# Editing a nanobody against a GlnB-like protein

The target was nitrogen fixation nifHD1 region GlnB-like protein 2 from Methanosarcina barkeri.

Target sequence: MKEVTAVVRPNKMSVTKDALDKIGYRRMTAIPVLGKGKQRGISGELNFYIQPKLLAKRYSTGMKYIPKRLLSIVVNDEDVDQVIKTIIGVNQTAQIGDGKIFVESIDEVIRIRTGEKGELALK

Starting nanobody, numbered sequentially along its chain: QLQLVESGGGLVQAGGSMRLSCAASGFSDDFNVGWHRQAPGKQRELVAKIFPGYLEYDDSVKGRFTISRDNTKNTVYLQMNSLKVEDTAVYYCAATEVRGGKLNEYWGQGTQVTVSS

This is the structural model for those sequences.
């Protein structure tokens, strides 16, 4: 089993979920996060709670924290390539800020409610 | 062997139409494929992409351009209508294949589209 973790643009999260659902992957964890990088500009999510004066201070210091979404999905080994391809298909624009995908091995998955293990716990 | 070959570019007057073709050989039926363009002095940008269950267009081309694919011929098309001078660029067909968690990107050589006023 593998965990596929992706850091994506917030405005791509809904369409990423929809595309994964269409290939049979409905269960995932998603978290709002802040990413530091070279992507320039003001995210719409930062603007809804930040006054323009405070935003100008951030740009003057050169620090650039940009809202992102972290999603995590655990899949069988044979499905990893299809999941990666789907996430890339939705999120790739060839511009800075497209995000990253991390793939890690998972030794065990256990459903807390039932004690089911492995692939049965992924349903 | 995986290959992408574009055709159909050329000169067209503003308001006109043009259809680009991308012959994709060696790809699976579910591969990620799309069209990008690069105007002089600008970065390459996505125009349209298609894969099973997903279509996307850049906002600047919505309603004017249509991407489609013919899986029996492994060919991807870009129908461009109501062309504008700002659509002038080199247009690239691009595809992504993932195998064993490894990303491989494939690009065509590009086809010039010139829209004259």
């Amino acid at each position: 089993m593998k965990e596929v973790t992706a850091v994506v643009r917030p405005n791509k999260m809904s369409v990423t979920k929809d595309a994964l659902d269409k290939i049979g992957y409905r269960r995932m964890t998603a978290i709002p996060v802040l990413g530091k990088g070279k992507q320039r500009g003001i995210s719409g999510e930062l603007n809804f709670y930040i006054q323009p004066k405070l935003l100008a201070k951030r740009y003057s210091t050169g620090m650039k924290y940009i809202p992102k979404r972290l999603l995590s999905i655990v899949v069988n080994d044979e499905d990893v390539d299809q999941v990666i391809k789907t996430i890339i298909g939705v999120n790739q624009t060839a511009q800075i800020g497209d995000g990253k995908i991390f793939v890690e091995s998972i030794d065990e998955v256990i459903r807390i409610r039932t004690g089911e293990k492995g692939e049965l716990a992924l349903k | 062997q995986l290959q992408l070959v574009e055709s159909g570019g050329g000169l067209v007057q503003a308001g006109g139409s043009m259809r680009l073709s991308c012959a994709a050989s060696g790809f699976s039926d579910d591969f990620n494929v799309g069209w990008h363009r690069q105007a002089p002095g600008k970065q390459r940008e996505l125009v349209a992409k298609i894969f099973p269950g997903y279509l996307e267009y850049d906002d600047s081309v919505k309603g004017r351009f249509t991407i489609s694919r013919d899986n029996t011929k492994n060919t991807v098309y870009l129908q461009m209508n109501s062309l504008k001078v700002e659509d002038t660029a080199v247009y690239y067909c691009a595809a992504t294949e993932v195998r064993g968690g490894k990303l491989n990107e494939y690009w065509g050589q590009g086809t010039q589209v010139t829209v004259s006023s």

All structures, and each edit's effect on binding, were computed rather than measured.

## G100R+G101M

Under G100R+G101M, predicted affinity rose sharply. The starting nanobody had no reliable placement on the target. Now both edited CDR3 residues made backbone hydrogen bonds to target Asp81, and Met101 lay against target Val80, Ile84 and Val103. Covering this hydrophobic patch plausibly helped, as might replacing flexible glycines. This mutant became the baseline.

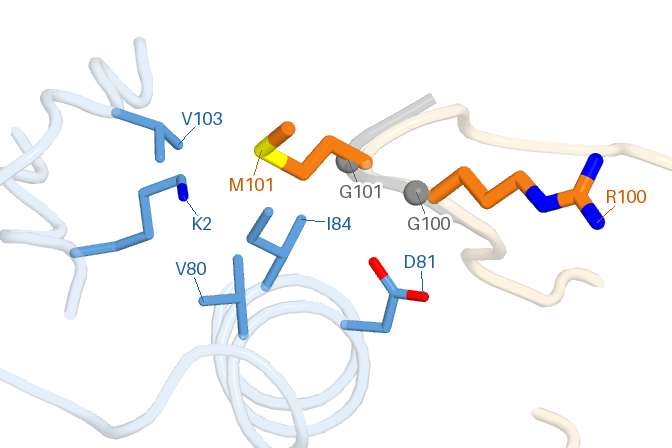
G100R+G101M, with old side chains gray, new ones orange, and target residues, including Val80, Asp81 and Ile84, blue. Only one of the repeated predictions is pictured each time, with dashes for its possible hydrogen bonds; the text follows the consensus of the predictions, so the two can differ.

## F31D+E105Q

Relative to the baseline, F31D+E105Q made the modelled interaction slightly weaker. In CDR1, Asp31 formed a salt bridge with target Lys85, which Phe31 had only grazed, but binder Asp30 and Asn32 each lost a contact with that lysine, perhaps offsetting the gain. Gln105, like the glutamate, merely brushed target Gln92. Neither edit was kept.

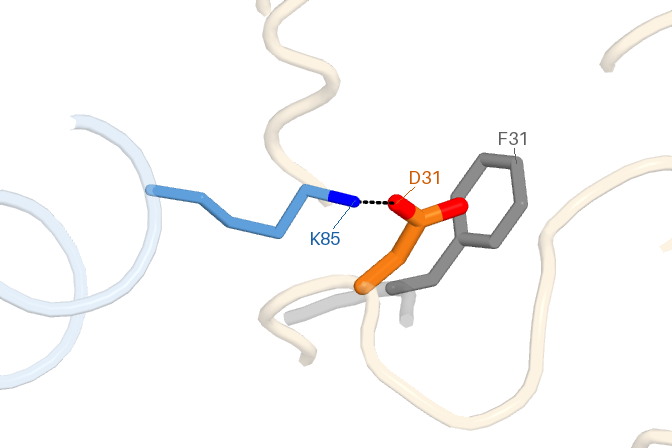
F31D beside target Lys85.

## Y54V+R99H

With Y54V+R99H, the nanobody was predicted to grip less well. Tyr54 in CDR2 had rested on target Val15 and Val90, whereas the shorter valine scarcely reached the surface. Binder position 99 stayed marginal to target Asp81, so losing the ring seemed the likelier cause. The baseline stood.

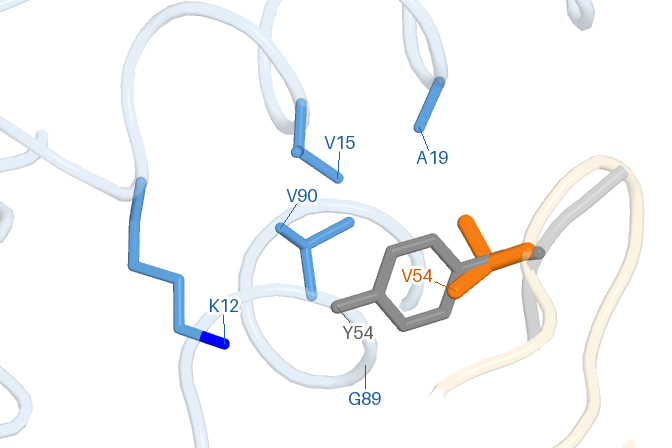
Y54V near target Val15, Ala19 and Val90.

## N32I+M101L

The N32I+M101L mutant was computed to be probably on par with the baseline. Ile32 traded asparagine's hydrogen bond to the target Lys85 backbone for added packing on Ile88 and Gly89. Leu101 still met target Val80 and Val103 but lost Ile84. Gains and losses may have cancelled, and the pair was set aside.

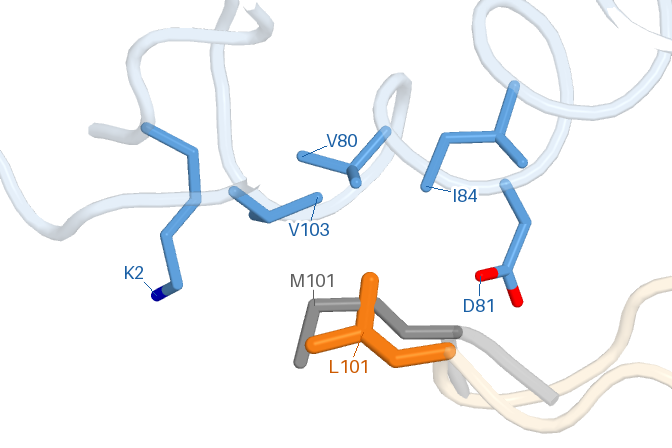
M101L among target Val80, Ile84 and Val103.

## K49Q+G53Q+V98Q

Predicted affinity fell steeply under K49Q+G53Q+V98Q, and the mutant was dropped. Binder Lys49 had hydrogen-bonded to the backbone of target Gly89 and Gln92, Gly53 had bonded to target Lys22, and Val98 had leaned on the target helix at Asp81, Ile84 and Lys85. With the new placement uncertain, no single edit could be blamed.

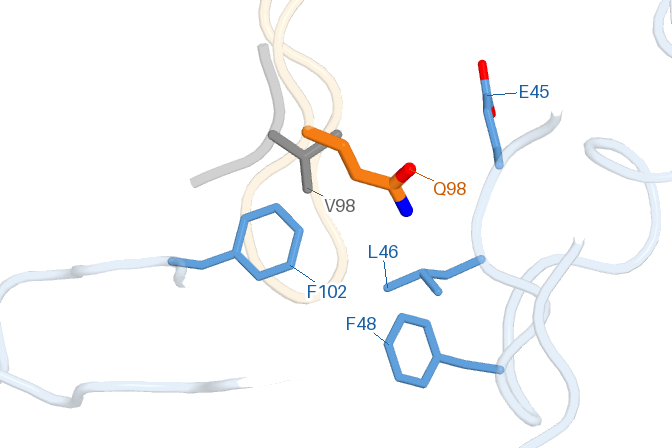
V98Q, with the old binder laid onto the new pose, near target Glu45, Leu46, Phe48 and Phe102.

## N32E+K49N

Compared with the baseline, N32E+K49N made the predicted interaction far weaker. Binder Asn32 and Lys49 had both hydrogen-bonded to the target's backbone. A glutamate side chain normally cannot donate such a bond, and asparagine lacks lysine's reach, which may explain why no dependable binding mode emerged. Both edits were discarded.

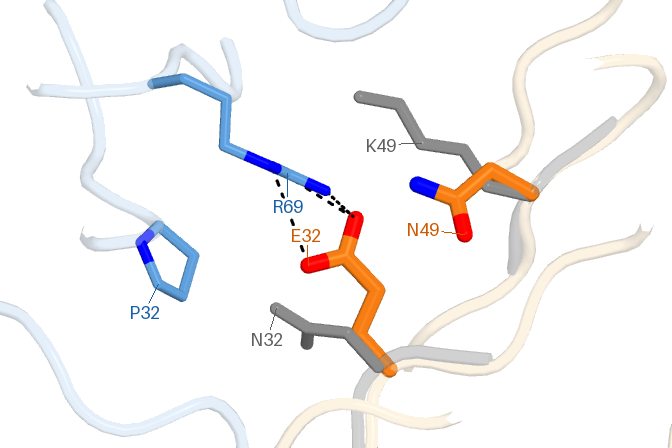
N32E+K49N, with the old binder laid onto the new pose, near target Pro32 and Arg69.

## K49M+E56Y+M101F

With K49M+E56Y+M101F, the modelled grip was much poorer. The edits removed the amine of Lys49 and the charge that paired Glu56 with target Lys12, and put a rigid ring at binder position 101. Any of these could have left the nanobody without a convincing placement, and none was retained.

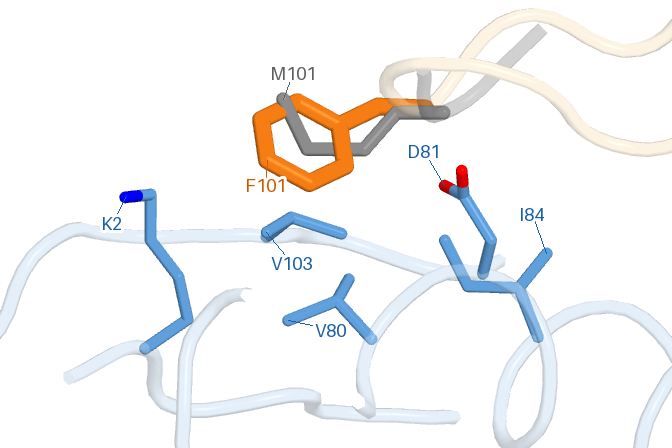
M101F with target Val80, Ile84 and Val103.

## D30Q+G53R+E105L

D30Q+G53R+E105L was expected to bind about as tightly as the baseline, which stayed in place. Gln30 gave up aspartate's salt bridge to target Lys85, and Leu105 made no lasting contact. Arg53 lay along target Lys22 and hydrogen-bonded to its backbone, possibly making up the difference.

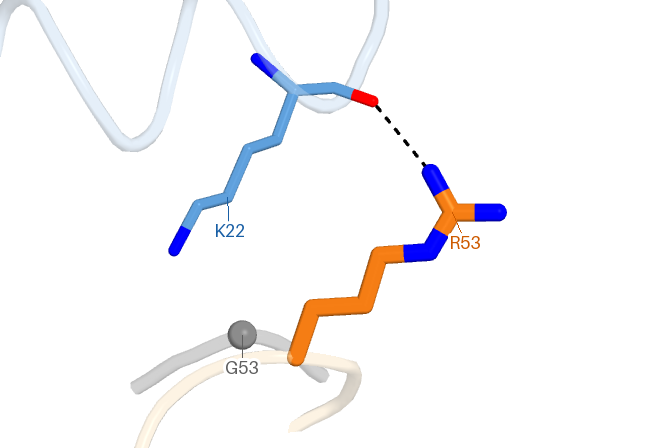
G53R beside target Lys22.

## N32I+G53D+M101G

Under N32I+G53D+M101G, computed affinity went down. Ile32 again reached target Ile88 and Gly89, while Asp53 simply kept the backbone bond to target Lys22. Gly101 held its backbone bond to target Asp81 but uncovered the hydrophobic patch, the most plausible cost. The mutant was not adopted.

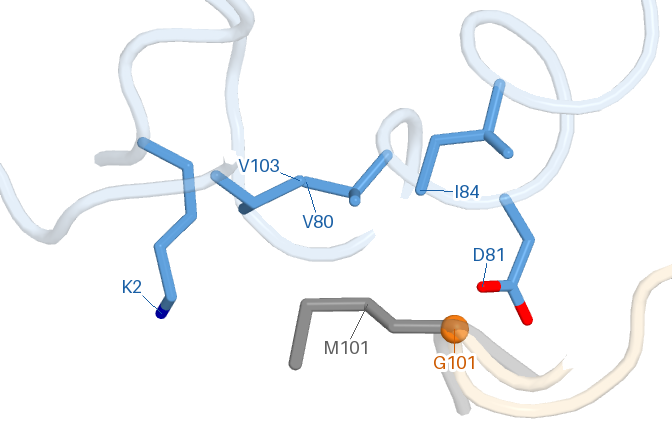
M101G near target Val80, Asp81, Ile84 and Val103.

## Y54W+R99N

Against the baseline, Y54W+R99N greatly weakened the predicted interaction and was rejected. Tryptophan may have been too bulky where Tyr54 met target Val15 and Val90. However, the new complex was too uncertain to show this, and binder Arg99 could have mattered despite hardly touching the target.

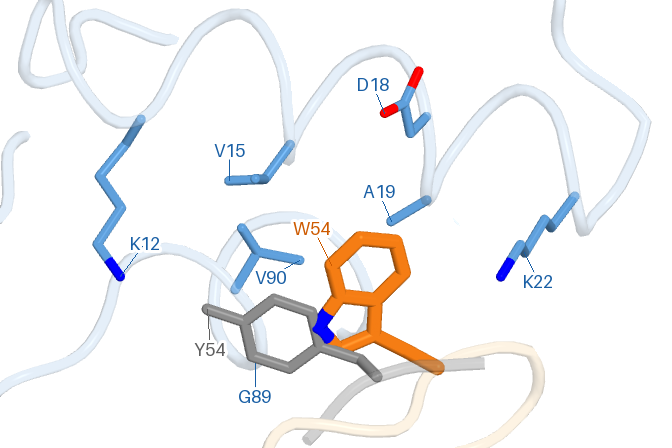
Y54W near target Val15, Ala19, Lys22 and Val90.

## N32Y+R99Y

With N32Y+R99Y, the predicted hold on the target loosened. Tyr32 added packing and hydrogen bonds at target Thr86, while Tyr99 remained peripheral. Meanwhile, binder Asp30 lost its backbone bond to target Lys85, and Tyr54 came off target Val90, suggesting that accommodating a large ring disturbed other contacts. The baseline was unchanged.

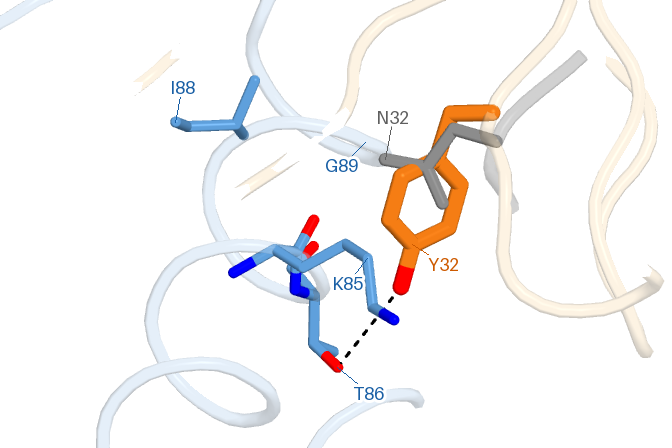
N32Y against target Lys85, Thr86, Ile88 and Gly89.

## N32Q+E56W+V98L

The prediction for N32Q+E56W+V98L was that binding would likely be looser. Trp56 forfeited the salt bridge to target Lys12, and Gln32 bonded to the target backbone but no longer packed on Lys85. Leu98 kept valine's partners, though binder Arg100 and Met101 each lost a contact, perhaps displaced by its extra bulk. These edits were left behind.

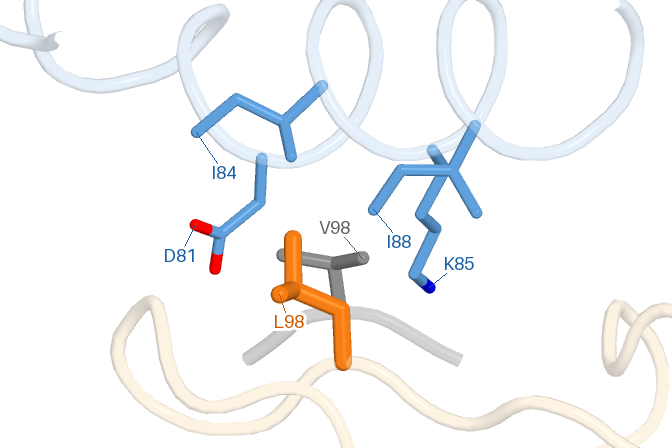
V98L beside target Asp81, Ile84, Lys85 and Ile88.

## N32I+P52V+G53D

Under N32I+P52V+G53D, predicted affinity went up. Ile32 covered target Lys85, Ile88 and Gly89, and Asp53 formed a salt bridge with target Lys22 in place of glycine's backbone bond. Val52 had no persistent partner, but Asp53 had not made this bridge beside Pro52, so replacing proline may have let CDR2 adjust. All three edits entered the baseline.

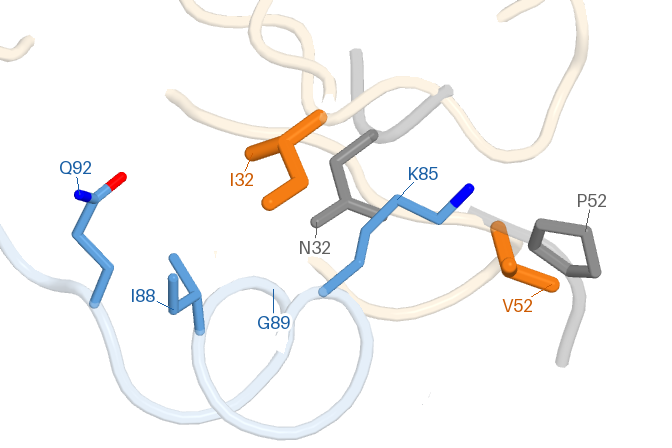
N32I+P52V with target Lys85, Ile88, Gly89 and Gln92.

## D29S+L103V

Relative to the new baseline, D29S+L103V left the modelled interaction about as strong. Binder position 29 had no stable contact either way, and the binder's Val103 sat on target Ile88 as leucine had, so either aliphatic side chain seemed adequate. The pair was not carried forward.

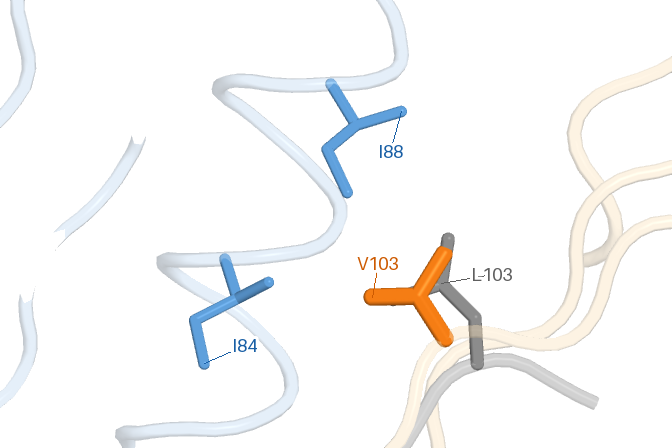
L103V near target Ile84 and Ile88.

## R100N+M101T+K102R

With R100N+M101T+K102R, the nanobody was expected to grip less firmly. Both backbone bonds to target Asp81 survived, and binder position 102 stayed off the interface. Thr101, however, packed only on target Ile84, where methionine had also reached Lys2, Val80 and Val103. A short, polar side chain probably suited this patch poorly. The baseline remained.

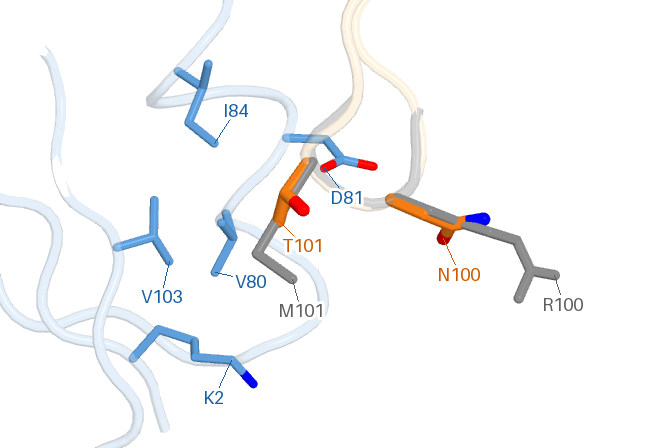
R100N+M101T with target Lys2, Val80, Asp81, Ile84 and Val103.

## S28T+L103V+E105M

S28T+L103V+E105M was computed as likely to bind more tightly and became the baseline. Met105 settled against target Gln92, whereas Glu105 had lacked a steady partner, and binder Thr96 gained a hydrogen bond to that glutamine. Thr28 made no consistent contact, and L103V preserved packing on target Ile88. E105M was therefore the likeliest contributor, although it was never tested alone.

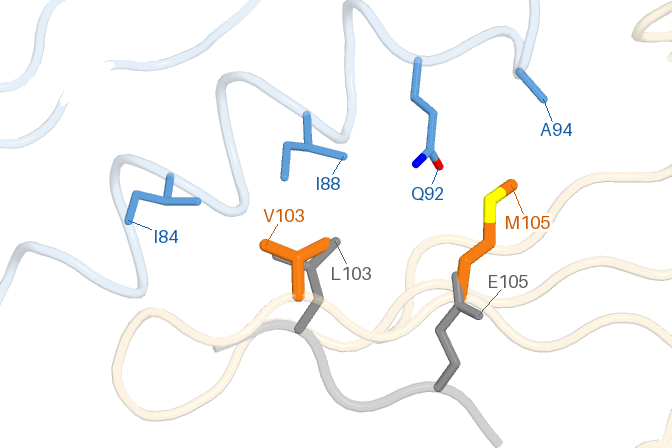
L103V+E105M near target Ile84, Ile88, Gln92 and Ala94.

## D29S+M101G+M105R

Under D29S+M101G+M105R, predicted affinity declined, and the edits were not kept. Ser29 stayed out of contact, while Arg105 still lay against target Gln92 and added a hydrogen bond. Gly101 again surrendered methionine's packing, which probably outweighed that bond and the new contacts made by binder Tyr54.

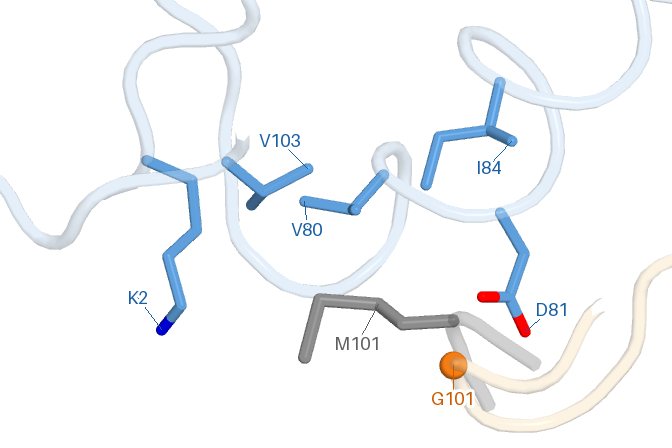
M101G with target Lys2, Val80, Ile84 and Val103.

## What the target wanted from a binder

The best design carried S28T+N32I+P52V+G53D+G100R+G101M+L103V+E105M. It had a confidently modelled interface and was predicted to bind far better than the starting nanobody.

Its sequence: QLQLVESGGGLVQAGGSMRLSCAASGFTDDFIVGWHRQAPGKQRELVAKIFVDYLEYDDSVKGRFTISRDNTKNTVYLQMNSLKVEDTAVYYCAATEVRRMKVNMYWGQGTQVTVSS

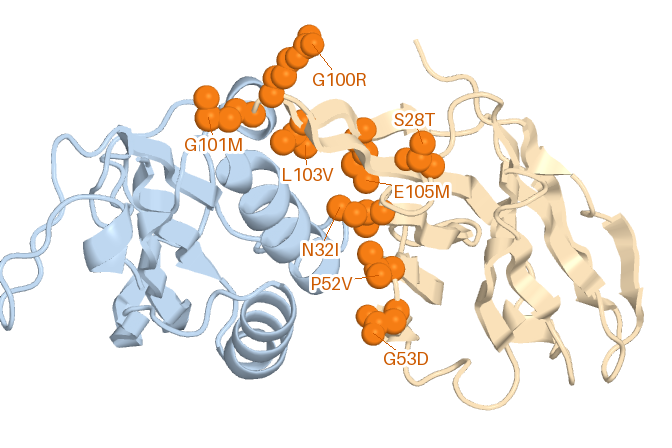
The whole final complex, with the target pale blue, the binder pale orange and side chains that differ from the start as orange spheres.

The predictions favored hydrophobic coverage along the target helix beginning at Val80. On the binder, this meant a long nonpolar side chain at 101, aliphatic ones at 32, 98 and 103, Phe51 alongside, and Met105 against target Gln92. The backbone at binder positions 100 and 101 anchored CDR3 to target Asp81.

Around this core, the favored design paired binder Asp30, Asp53 and Glu56 with target Lys85, Lys22 and Lys12, respectively. It also kept Lys49 bonded to the target backbone and Tyr54 on target Val90. Every mutant replacing Lys49, Tyr54, Glu56 or Val98 fared worse, though always alongside other edits. The predictions thus argued against replacing those binder residues, shrinking position 101 to glycine or threonine, or adding a contact at the expense of established ones.